Student: The site has a proline on a helix, beside a strand. Whose surface is this?

Tutor: It belongs to an exosome protein from Nitrososphaerota, possibly just one domain, and our binder is a nanobody. All structures and binding effects here are computed, not measured.

Student: I have this target sequence: MTLSTSIHIVAHATEDVPKILQKINDVFSIPKEKILVSSAEGHWGNEISLIKADCGHKESKVLLERIISNLKIGEKKFLLQSISNSFDEKDNFYIRLNKQSMCKGAISLSEHDSIRIRFKAIKEFNQNNKFRDHVMSLFTKK

And this starting nanobody, numbered sequentially: EVQLVESGGGLVQAGGSLRLSCVASGIIVSKRMLAWYRQPPGNERDWVATIYRSKTYYADSVKGRFTVSRDNAKNTLYLQMNSLEPEDTATYYCWDNQRKIWGQGTLVTVSS

Co-folded model of the target and the binder:
Amino acid sequence: MTLSTSIHIVAHATEDVPKILQKINDVFSIPKEKILVSSAEGHWGNEISLIKADCGHKESKVLLERIISNLKIGEKKFLLQSISNSFDEKDNFYIRLNKQSMCKGAISLSEHDSIRIRFKAIKEFNQNNKFRDHVMSLFTKK
Amino acid sequence: EVQLVESGGGLVQAGGSLRLSCVASGIIVSKRMLAWYRQPPGNERDWVATIYRSKTYYADSVKGRFTVSRDNAKNTLYLQMNSLEPEDTATYYCWDNQRKIWGQGTLVTVSS
């Protein structure tokens, strides 16, 4: 299976962005030199930092499995009950993780102040819902 | 055109100090995430320290001995290295995150 991943984080100007990068490296195994940081202006003119990382196939496979395996049983059940909402019309898989938990070395879900992660499968694996079936199988792994 | 030029490396005895400089052109140092990396002989580049806005972060191996800073008027990044050890022997590189560029490096040799 061939995957790619994009990770997006928005951080306020006062946040410790160098530490966030270290925690992305620690928790997601993404080298710091592959994480892009840029300054931007938020909706109200406030300074923010945009943090972006992209992963190739091997890193994406490991990351997807690690995230799902580290979710609590209740979080897995919650996502499974509404799993269609986690896929877009192109069958990209989206998950939102708690940024503060990640900075403490943990993986958990969050809707607010979150790490936005998108997993994309190459066309060959999108035929006949193969990627969706693969993702679903990860939730039932023991 | 973005350029990063490191200087200040040299031979120093264990326990000594050096200050490295990275002079930047084509970027504004105060607005960038900048880092120092080092490459020991025969090894891969290792991250040393990062500075972004008012925040700094250090590798465990240098924490308490190395300090990253900048002079915005001179558009220059610094690495103050104290209590140097032979294991600190490496070529030190300046890194601009946004452009993904390295400087040419400056060699630090720490003798025992």
């Amino acid at each position: 299976m061939t995957l790619s991943t994009s990770i997006h984080i928005v951080a306020h100007a006062t946040e410790d962005v160098p530490k966030i990068l270290q925690k992305i490296n620690d928790v997601f195994s993404i080298p710091k030199e592959k994480i892009l940081v840029s300054s931007a202006e938020g909706h109200w003119g406030n300074e923010i930092s945009l943090i972006k990382a992209d992963c190739g196939h091997k890193e994406s496979k490991v990351l997807l499995e690690r995230i799902i395996s580290n979710l609590k049983i209740g979080e897995k059940k919650f996502l499974l009950q509404s799993i269609s909402n986690s896929f877009d019309e192109k069958d990209n898989f989206y998950i939102r993780l708690n940024k503060q938990s990640m900075c403490k070395g943990a993986i958990s879900l969050s809707e607010h102040d979150s790490i936005r992660i998108r997993f994309k499968a190459i066309k060959e694996f999108n035929q006949n819902n193969k990627f969706r079936d693969h993702v679903m199988s990860l939730f039932t792994k023991k | 055109e973005v350029q990063l030029v490191e200087s200040g490396g040299g031979l120093v005895q264990a326990g000594g100090s050096l200050r490295l400089s990275c002079v930047a052109s084509g970027i504004i140092v105060s607005k960038r995430m900048l880092a120092w990396y080092r490459q020991p002989p025969g090894n891969e580049r290792d991250w040393v320290a990062t500075i972004y806005r008012s925040k700094t972060y250090y590798a465990d191996s240098v924490k308490g001995r190395f300090t990253v800073s900048r002079d915005n008027a001179k558009n220059t990044l610094y690495l103050q290295m104290n209590s140097l050890e032979p294991e600190d022997t490496a070529t030190y590189y300046c890194w601009d995150n946004q452009r993904k560029i390295w400087g040419q490096g400056t060699l630090v040799t720490v003798s025992s």

How does M33R/Y52F/R53K affect the binder's recognition of the target?

Tutor: Predicted recognition suffers badly, and no reliable pose emerges. In the parent, our best design so far, M33 in CDR1 lies against target V17, P18 (that proline), L21 and V37. In CDR2, Y52 and R53 hydrogen-bond to target S39 and S49. Putting a charge on the hydrophobic patch may be costly, though the mutations can't be separated.

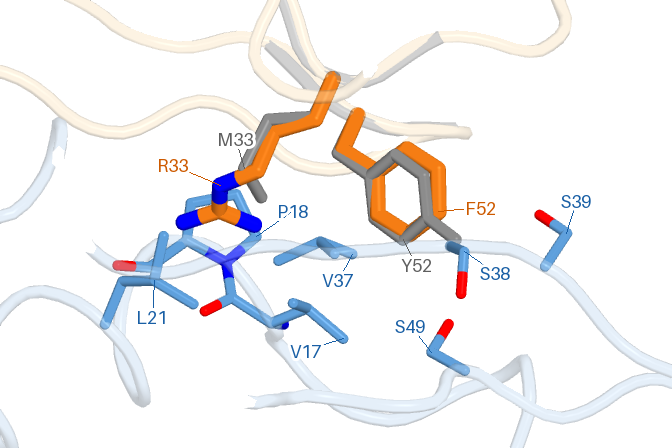
M33R and Y52F overlaid on the parent's pose near V17, P18, L21 and S39, with old side chains gray, new ones orange and target residues blue. Each close-up shows one of several predicted models, with close polar atoms joined by dashes; the text counts only contacts that most of the models share.

Student: Would I28T/M33K/Y52F be a stronger or weaker candidate?

Tutor: Much weaker, the predictions suggest, again without a dependable pose. Binder I28 has no steady target contact to lose. Lysine brings another positive charge to position 33, but both variants also share Y52→F, so the cause stays open.

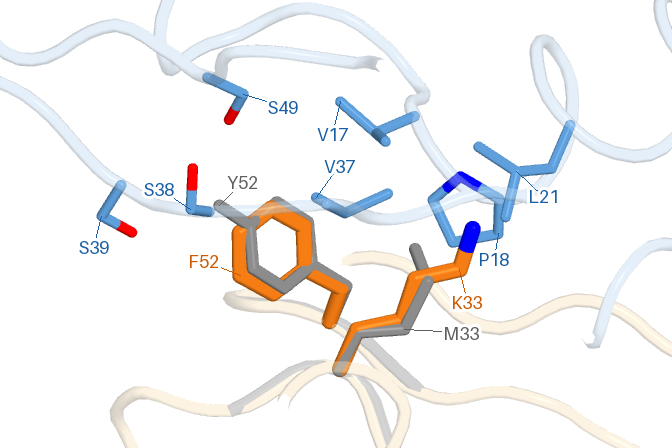
M33K and Y52F overlaid on the parent's pose near target V17, P18, L21 and V37.

Student: Is it correct that Y57V/Q98N outperforms the parent?

Tutor: No, it is predicted to fall far short, with uncertain placement. Y57 in CDR2 covers target P18, K19 and Q22, while Q98 in CDR3 only grazes L36 and V37. Both side chains shrink, which could cost packing in this setting.

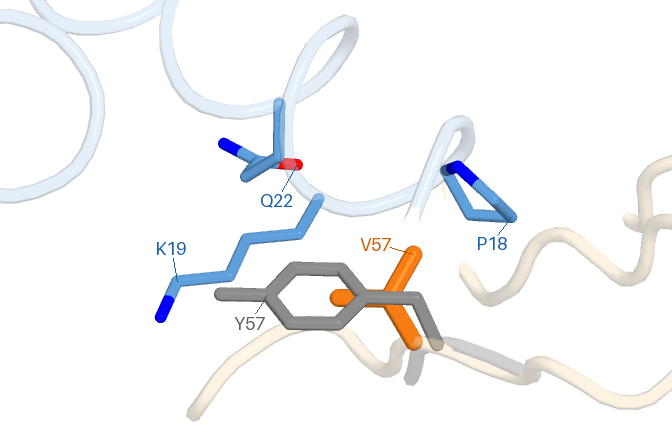
Y57V beside target P18, K19 and Q22.

Student: If we make Y52F/Y57T/N97Q, do we lose affinity?

Tutor: Yes, predicted affinity falls. Binder F52 and R53 lack the hydrogen bonds to target S39 and S49, and T57 reaches only P18. In CDR3, N97 bonds to the backbone of target I35 and V37; the longer Q97 bonds to that of K32 and I35 and touches L21 and V37. The CDR2 losses may outweigh that reach.

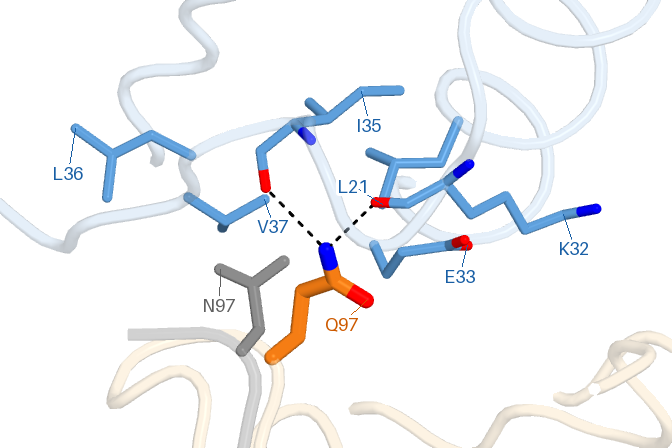
N97Q among target L21, K32, I35 and V37.

Student: Does T50W/Y52F push affinity up or down?

Tutor: Up, as modelled, so this becomes the parent. T50 in CDR2 touches only target P18, whereas tryptophan spreads over P18, L21, Q22 and K32. Binder F52 gives up the serine hydrogen bonds but stays against V17, P18 and V37. The broad indole plausibly supplies the gain, and evidently the hydroxyl at 52 is dispensable here.

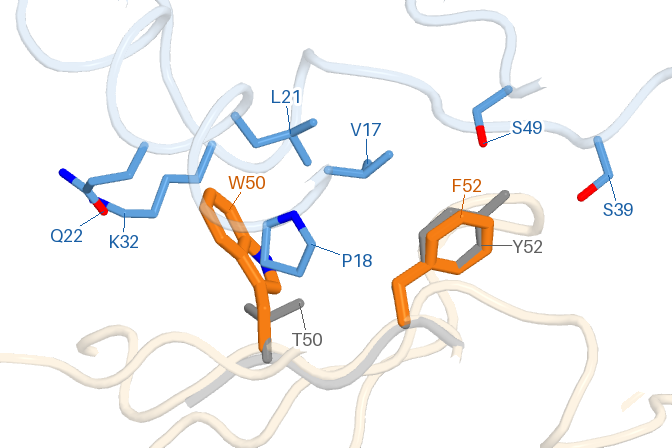
T50W and Y52F near target V17, P18, L21, Q22 and K32.

Student: Would swapping the parent for T56Y/Y57N/K100Y improve our hit?

Tutor: No, a large predicted setback, with no trustworthy pose. Binder T56 hardly meets target P18, but Y57 rests on it, and K100 in CDR3 bonds to the backbone of E33 and I35. Asparagine offers less hydrophobic cover, and tyrosine may be a poor substitute for a flexible, charged donor.

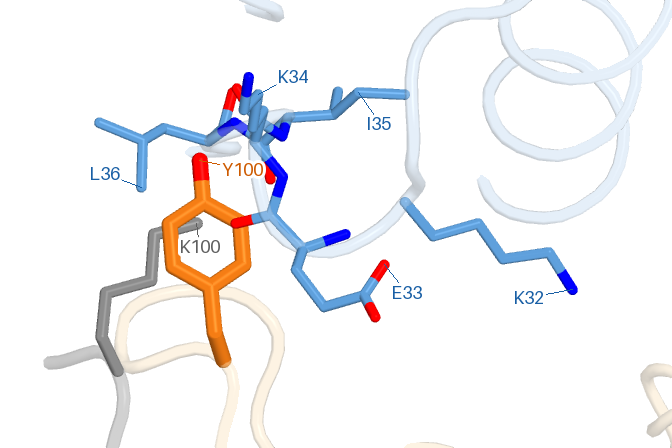
K100Y near target E33, I35 and L36.

Student: What does W50R/Y57W/N97D do to recognition?

Tutor: It drops steeply in the prediction, and the placement is unresolved. Arginine replaces the binder's indole with a positive charge near target L21 and K32, while position 57 grows bulkier over P18. Aspartate at 97 cannot donate side-chain hydrogen bonds to the target's backbone. Any of these could hurt.

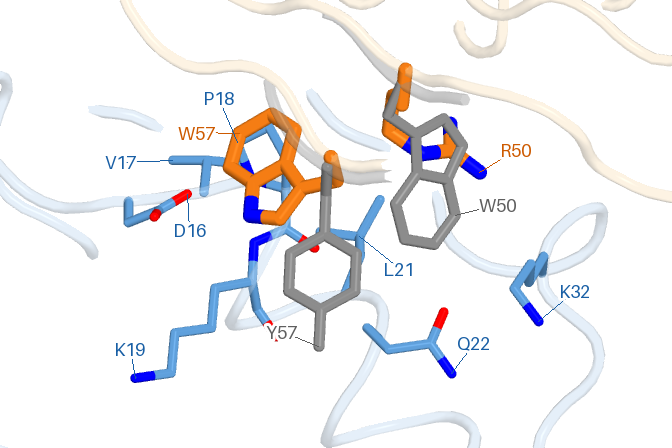
W50R and Y57W overlaid on the parent's pose near target P18, L21, Q22 and K32.

Student: Is N97Q/Q98N/K100R a stronger or weaker candidate?

Tutor: Stronger, by prediction, and it is our new parent. Binder Q97 bonds to the backbone of target K32 and I35, packs against L21 and V37, and pairs backbone to backbone with V37. Binder 98 shifts from L36 to V37 and S38, while R100 takes up L36 in place of lysine's backbone bonds. Q97 and N98 each appear in earlier weaker variants, so their value probably depends on context.

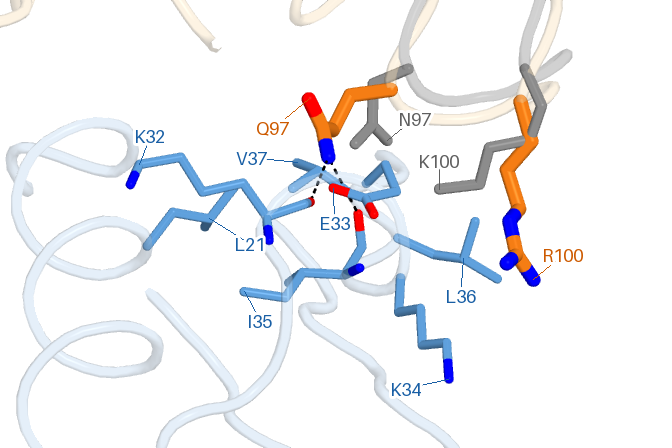
N97Q and K100R near target K32, I35, L36 and V37.

Student: Does F52Y/K55Y/Y57W outperform the parent?

Tutor: No, its predicted performance is far poorer, and no convincing pose is found. Binder F52, K55 and Y57 all meet target P18, and K55 also lies against acidic D16. Enlarging all three may crowd the proline while removing a helpful charge. Tyrosine at 52 fits the starting design, so it is hard to blame alone.

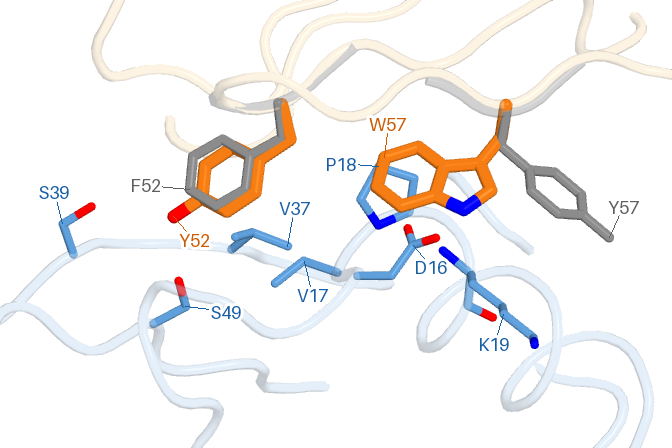
F52Y and Y57W overlaid on the parent's pose near target V17, P18 and K19.

Student: If we make R32H/M33V/Y57V, does affinity drop?

Tutor: No, it is expected to rise, and we carry all three forward. Binder 32 has no steady contact as either residue. V33 merely brushes target V17, L21 and V37, and V57 keeps P18 and Q22 but loses K19. These lighter contacts don't explain the gain. V57 also belongs to an earlier, much weaker variant, so perhaps neighbours such as W50 matter.

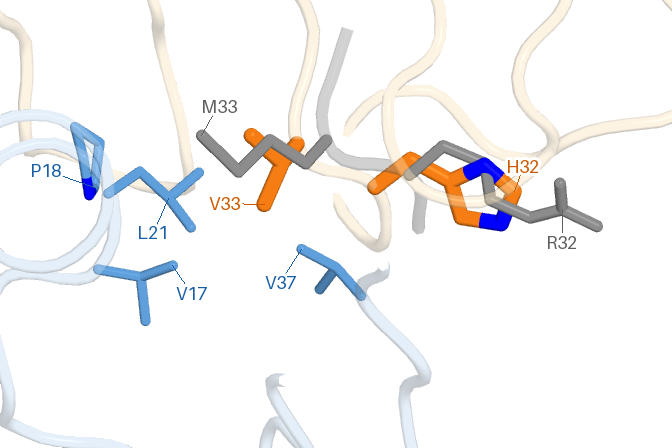
R32H and M33V with target V17, P18, L21 and V37.

Student: Which way does R53I/Q97Y push affinity?

Tutor: Far down, in the prediction, with no settled pose. In this parent, binder R53 forms a salt bridge with target E47 and bonds to the backbone of A13; isoleucine can do neither. Tyrosine is probably too bulky to reproduce Q97's bonds to the K32 and I35 backbone.

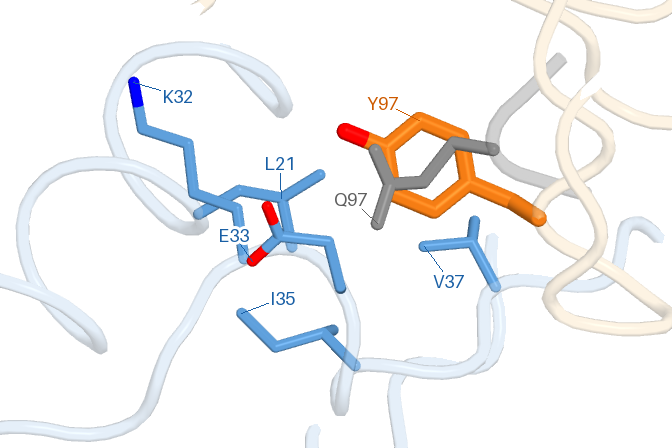
Q97Y near target K32, I35 and V37.

Student: Would V33P/I51F/V57I improve our hit?

Tutor: No, the model shows a major setback and no clear placement. Proline at binder 33 removes a backbone NH, and phenylalanine enlarges position 51, which scarcely reaches target P18. Isoleucine adds just a little bulk by P18 and Q22. The contacts explain little; the binder's own shape may be disturbed.

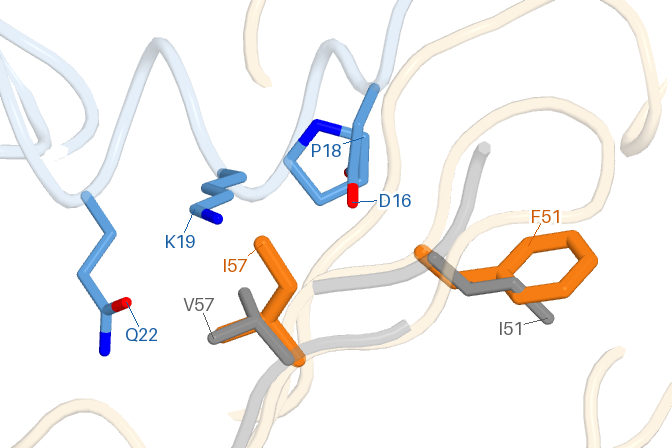
I51F and V57I overlaid on the parent's pose near target P18, K19 and Q22.

Student: How is recognition affected by V33L/W50Y/N98W?

Tutor: It is predicted to suffer greatly, leaving the pose in doubt. Tyrosine offers a smaller ring than binder W50 to target P18, L21, Q22 and K32, and tryptophan at 98 may crowd V37. Leucine at 33 is a less obvious suspect, since the similarly sized methionine fits earlier parents.

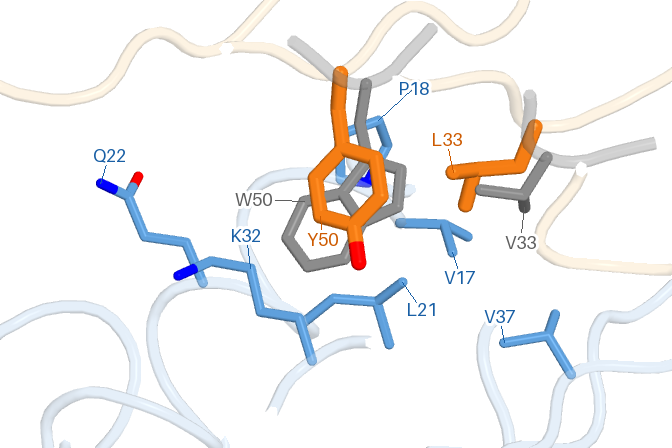
V33L and W50Y near target P18, L21, Q22 and V37.

Student: Would R53F/V57A/R100E be stronger or weaker?

Tutor: Much weaker, as computed, though it does hold a pose. Binder F53 loses target A13 and the salt bridge, only skimming E47. A57 keeps P18 but loses Q22. E100 still meets L36 but drops the bond to E33's backbone, which binder Y37 picks up. Removing positive charges near two target glutamates probably contributes.

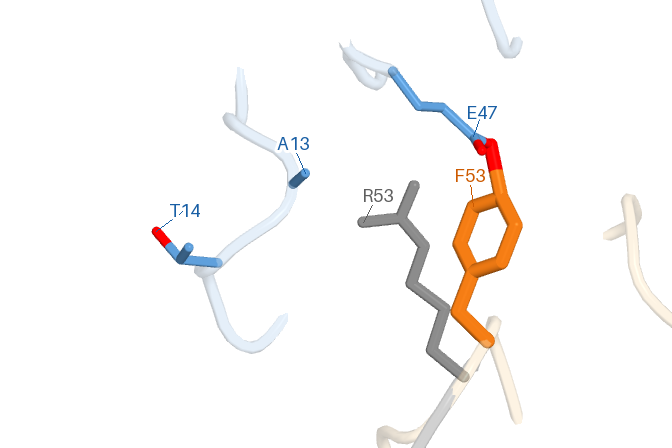
R53F beside target A13, T14 and E47.

Student: Is it right that W50M/R53V/N98I beats the parent?

Tutor: No, it is predicted to trail far behind, without a credible pose. Methionine lacks binder W50's flat face for the target's P18 helix, valine cannot pair with E47, and isoleucine puts a branched side chain against V37. Their separate costs are unknown.

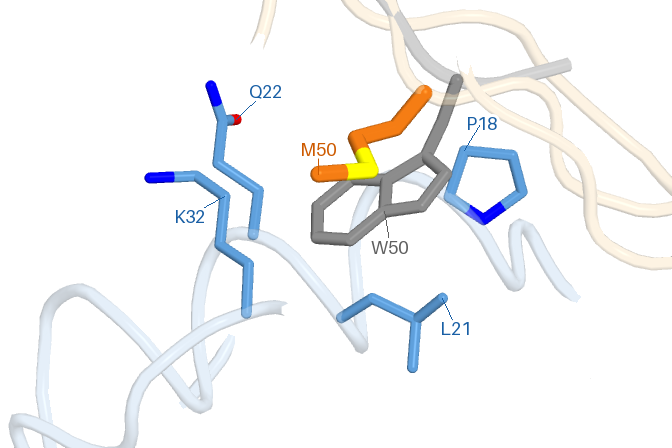
W50M overlaid on the parent's pose near target P18, L21, Q22 and K32.

Student: Do we lose affinity with V33S/F52W/Q97R?

Tutor: Yes, expected affinity falls sharply, and the binder has no firm placement. Serine brings a hydroxyl toward the target's hydrophobic patch, and tryptophan may overfill binder F52's place against V17 and P18. Arginine could overshoot Q97's backbone partners, K32 and I35.

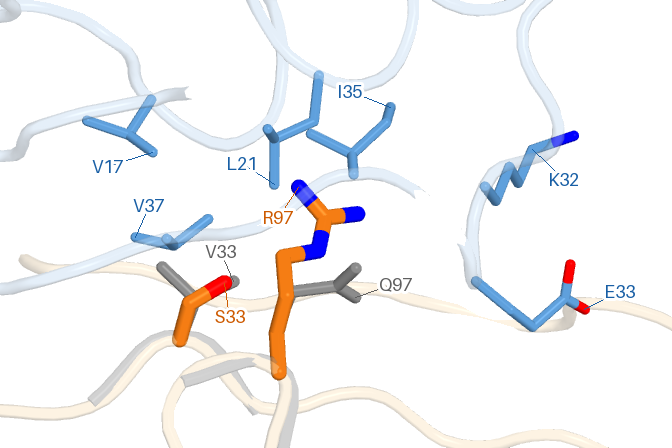
V33S and Q97R overlaid on the parent's pose near target L21, K32, I35 and V37.

Student: Does K31R/R53T/R100N move affinity up or down?

Tutor: Steeply down, by prediction, with the pose undetermined. Binder K31 makes only glancing contact with target S39. The other mutations shorten and neutralise both arginines, probably forfeiting the E47 salt bridge and the reach to E33 and L36.

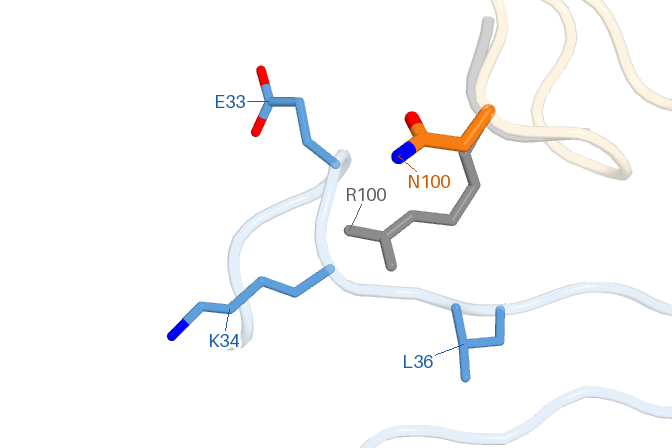
R100N overlaid on the parent's pose near target E33, K34 and L36.

Student: Which design comes out best overall?

Tutor: The one carrying R32H/M33V/T50W/Y52F/Y57V/N97Q/Q98N/K100R. It is predicted to bind far better than the start, with a confidently modelled interface.

Its sequence is: EVQLVESGGGLVQAGGSLRLSCVASGIIVSKHVLAWYRQPPGNERDWVAWIFRSKTVYADSVKGRFTVSRDNAKNTLYLQMNSLEPEDTATYYCWDQNRRIWGQGTLVTVSS

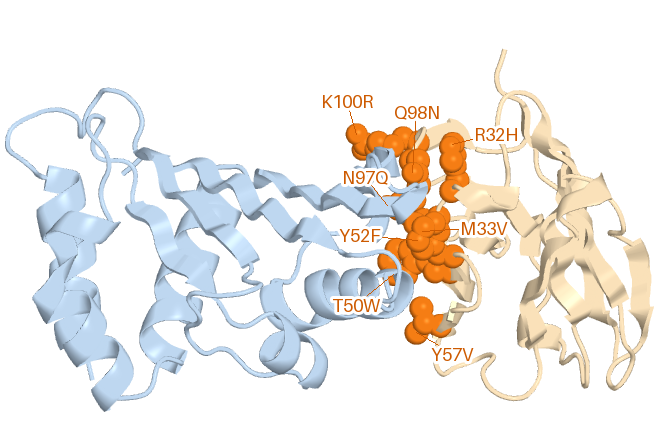
The final complex, with the target pale blue, the binder pale orange and side chains that differ from the start as orange spheres.

Student: So what does this target want from a binder?

Tutor: The predictions favor hydrophobic cover around target P18: a broad tryptophan at binder 50, phenylalanine at 52 and, in that setting, compact valines at 33 and 57. Binder K55 lies against target D16, while W47 and W95 rest on K32 and E33.

They also favor polar anchors on either side. Binder R53 pairs with target E47, Q97 bonds to the K32 and I35 backbone, N98 sits against V37, and R100 reaches E33 and L36.

Since mutations always come in groups, the warnings are inferences. The predictions argue against charge at binder 33, replacing W50, stripping the positive charge from 53 or 100, and crowding 57, 97 or 98 with bulky side chains.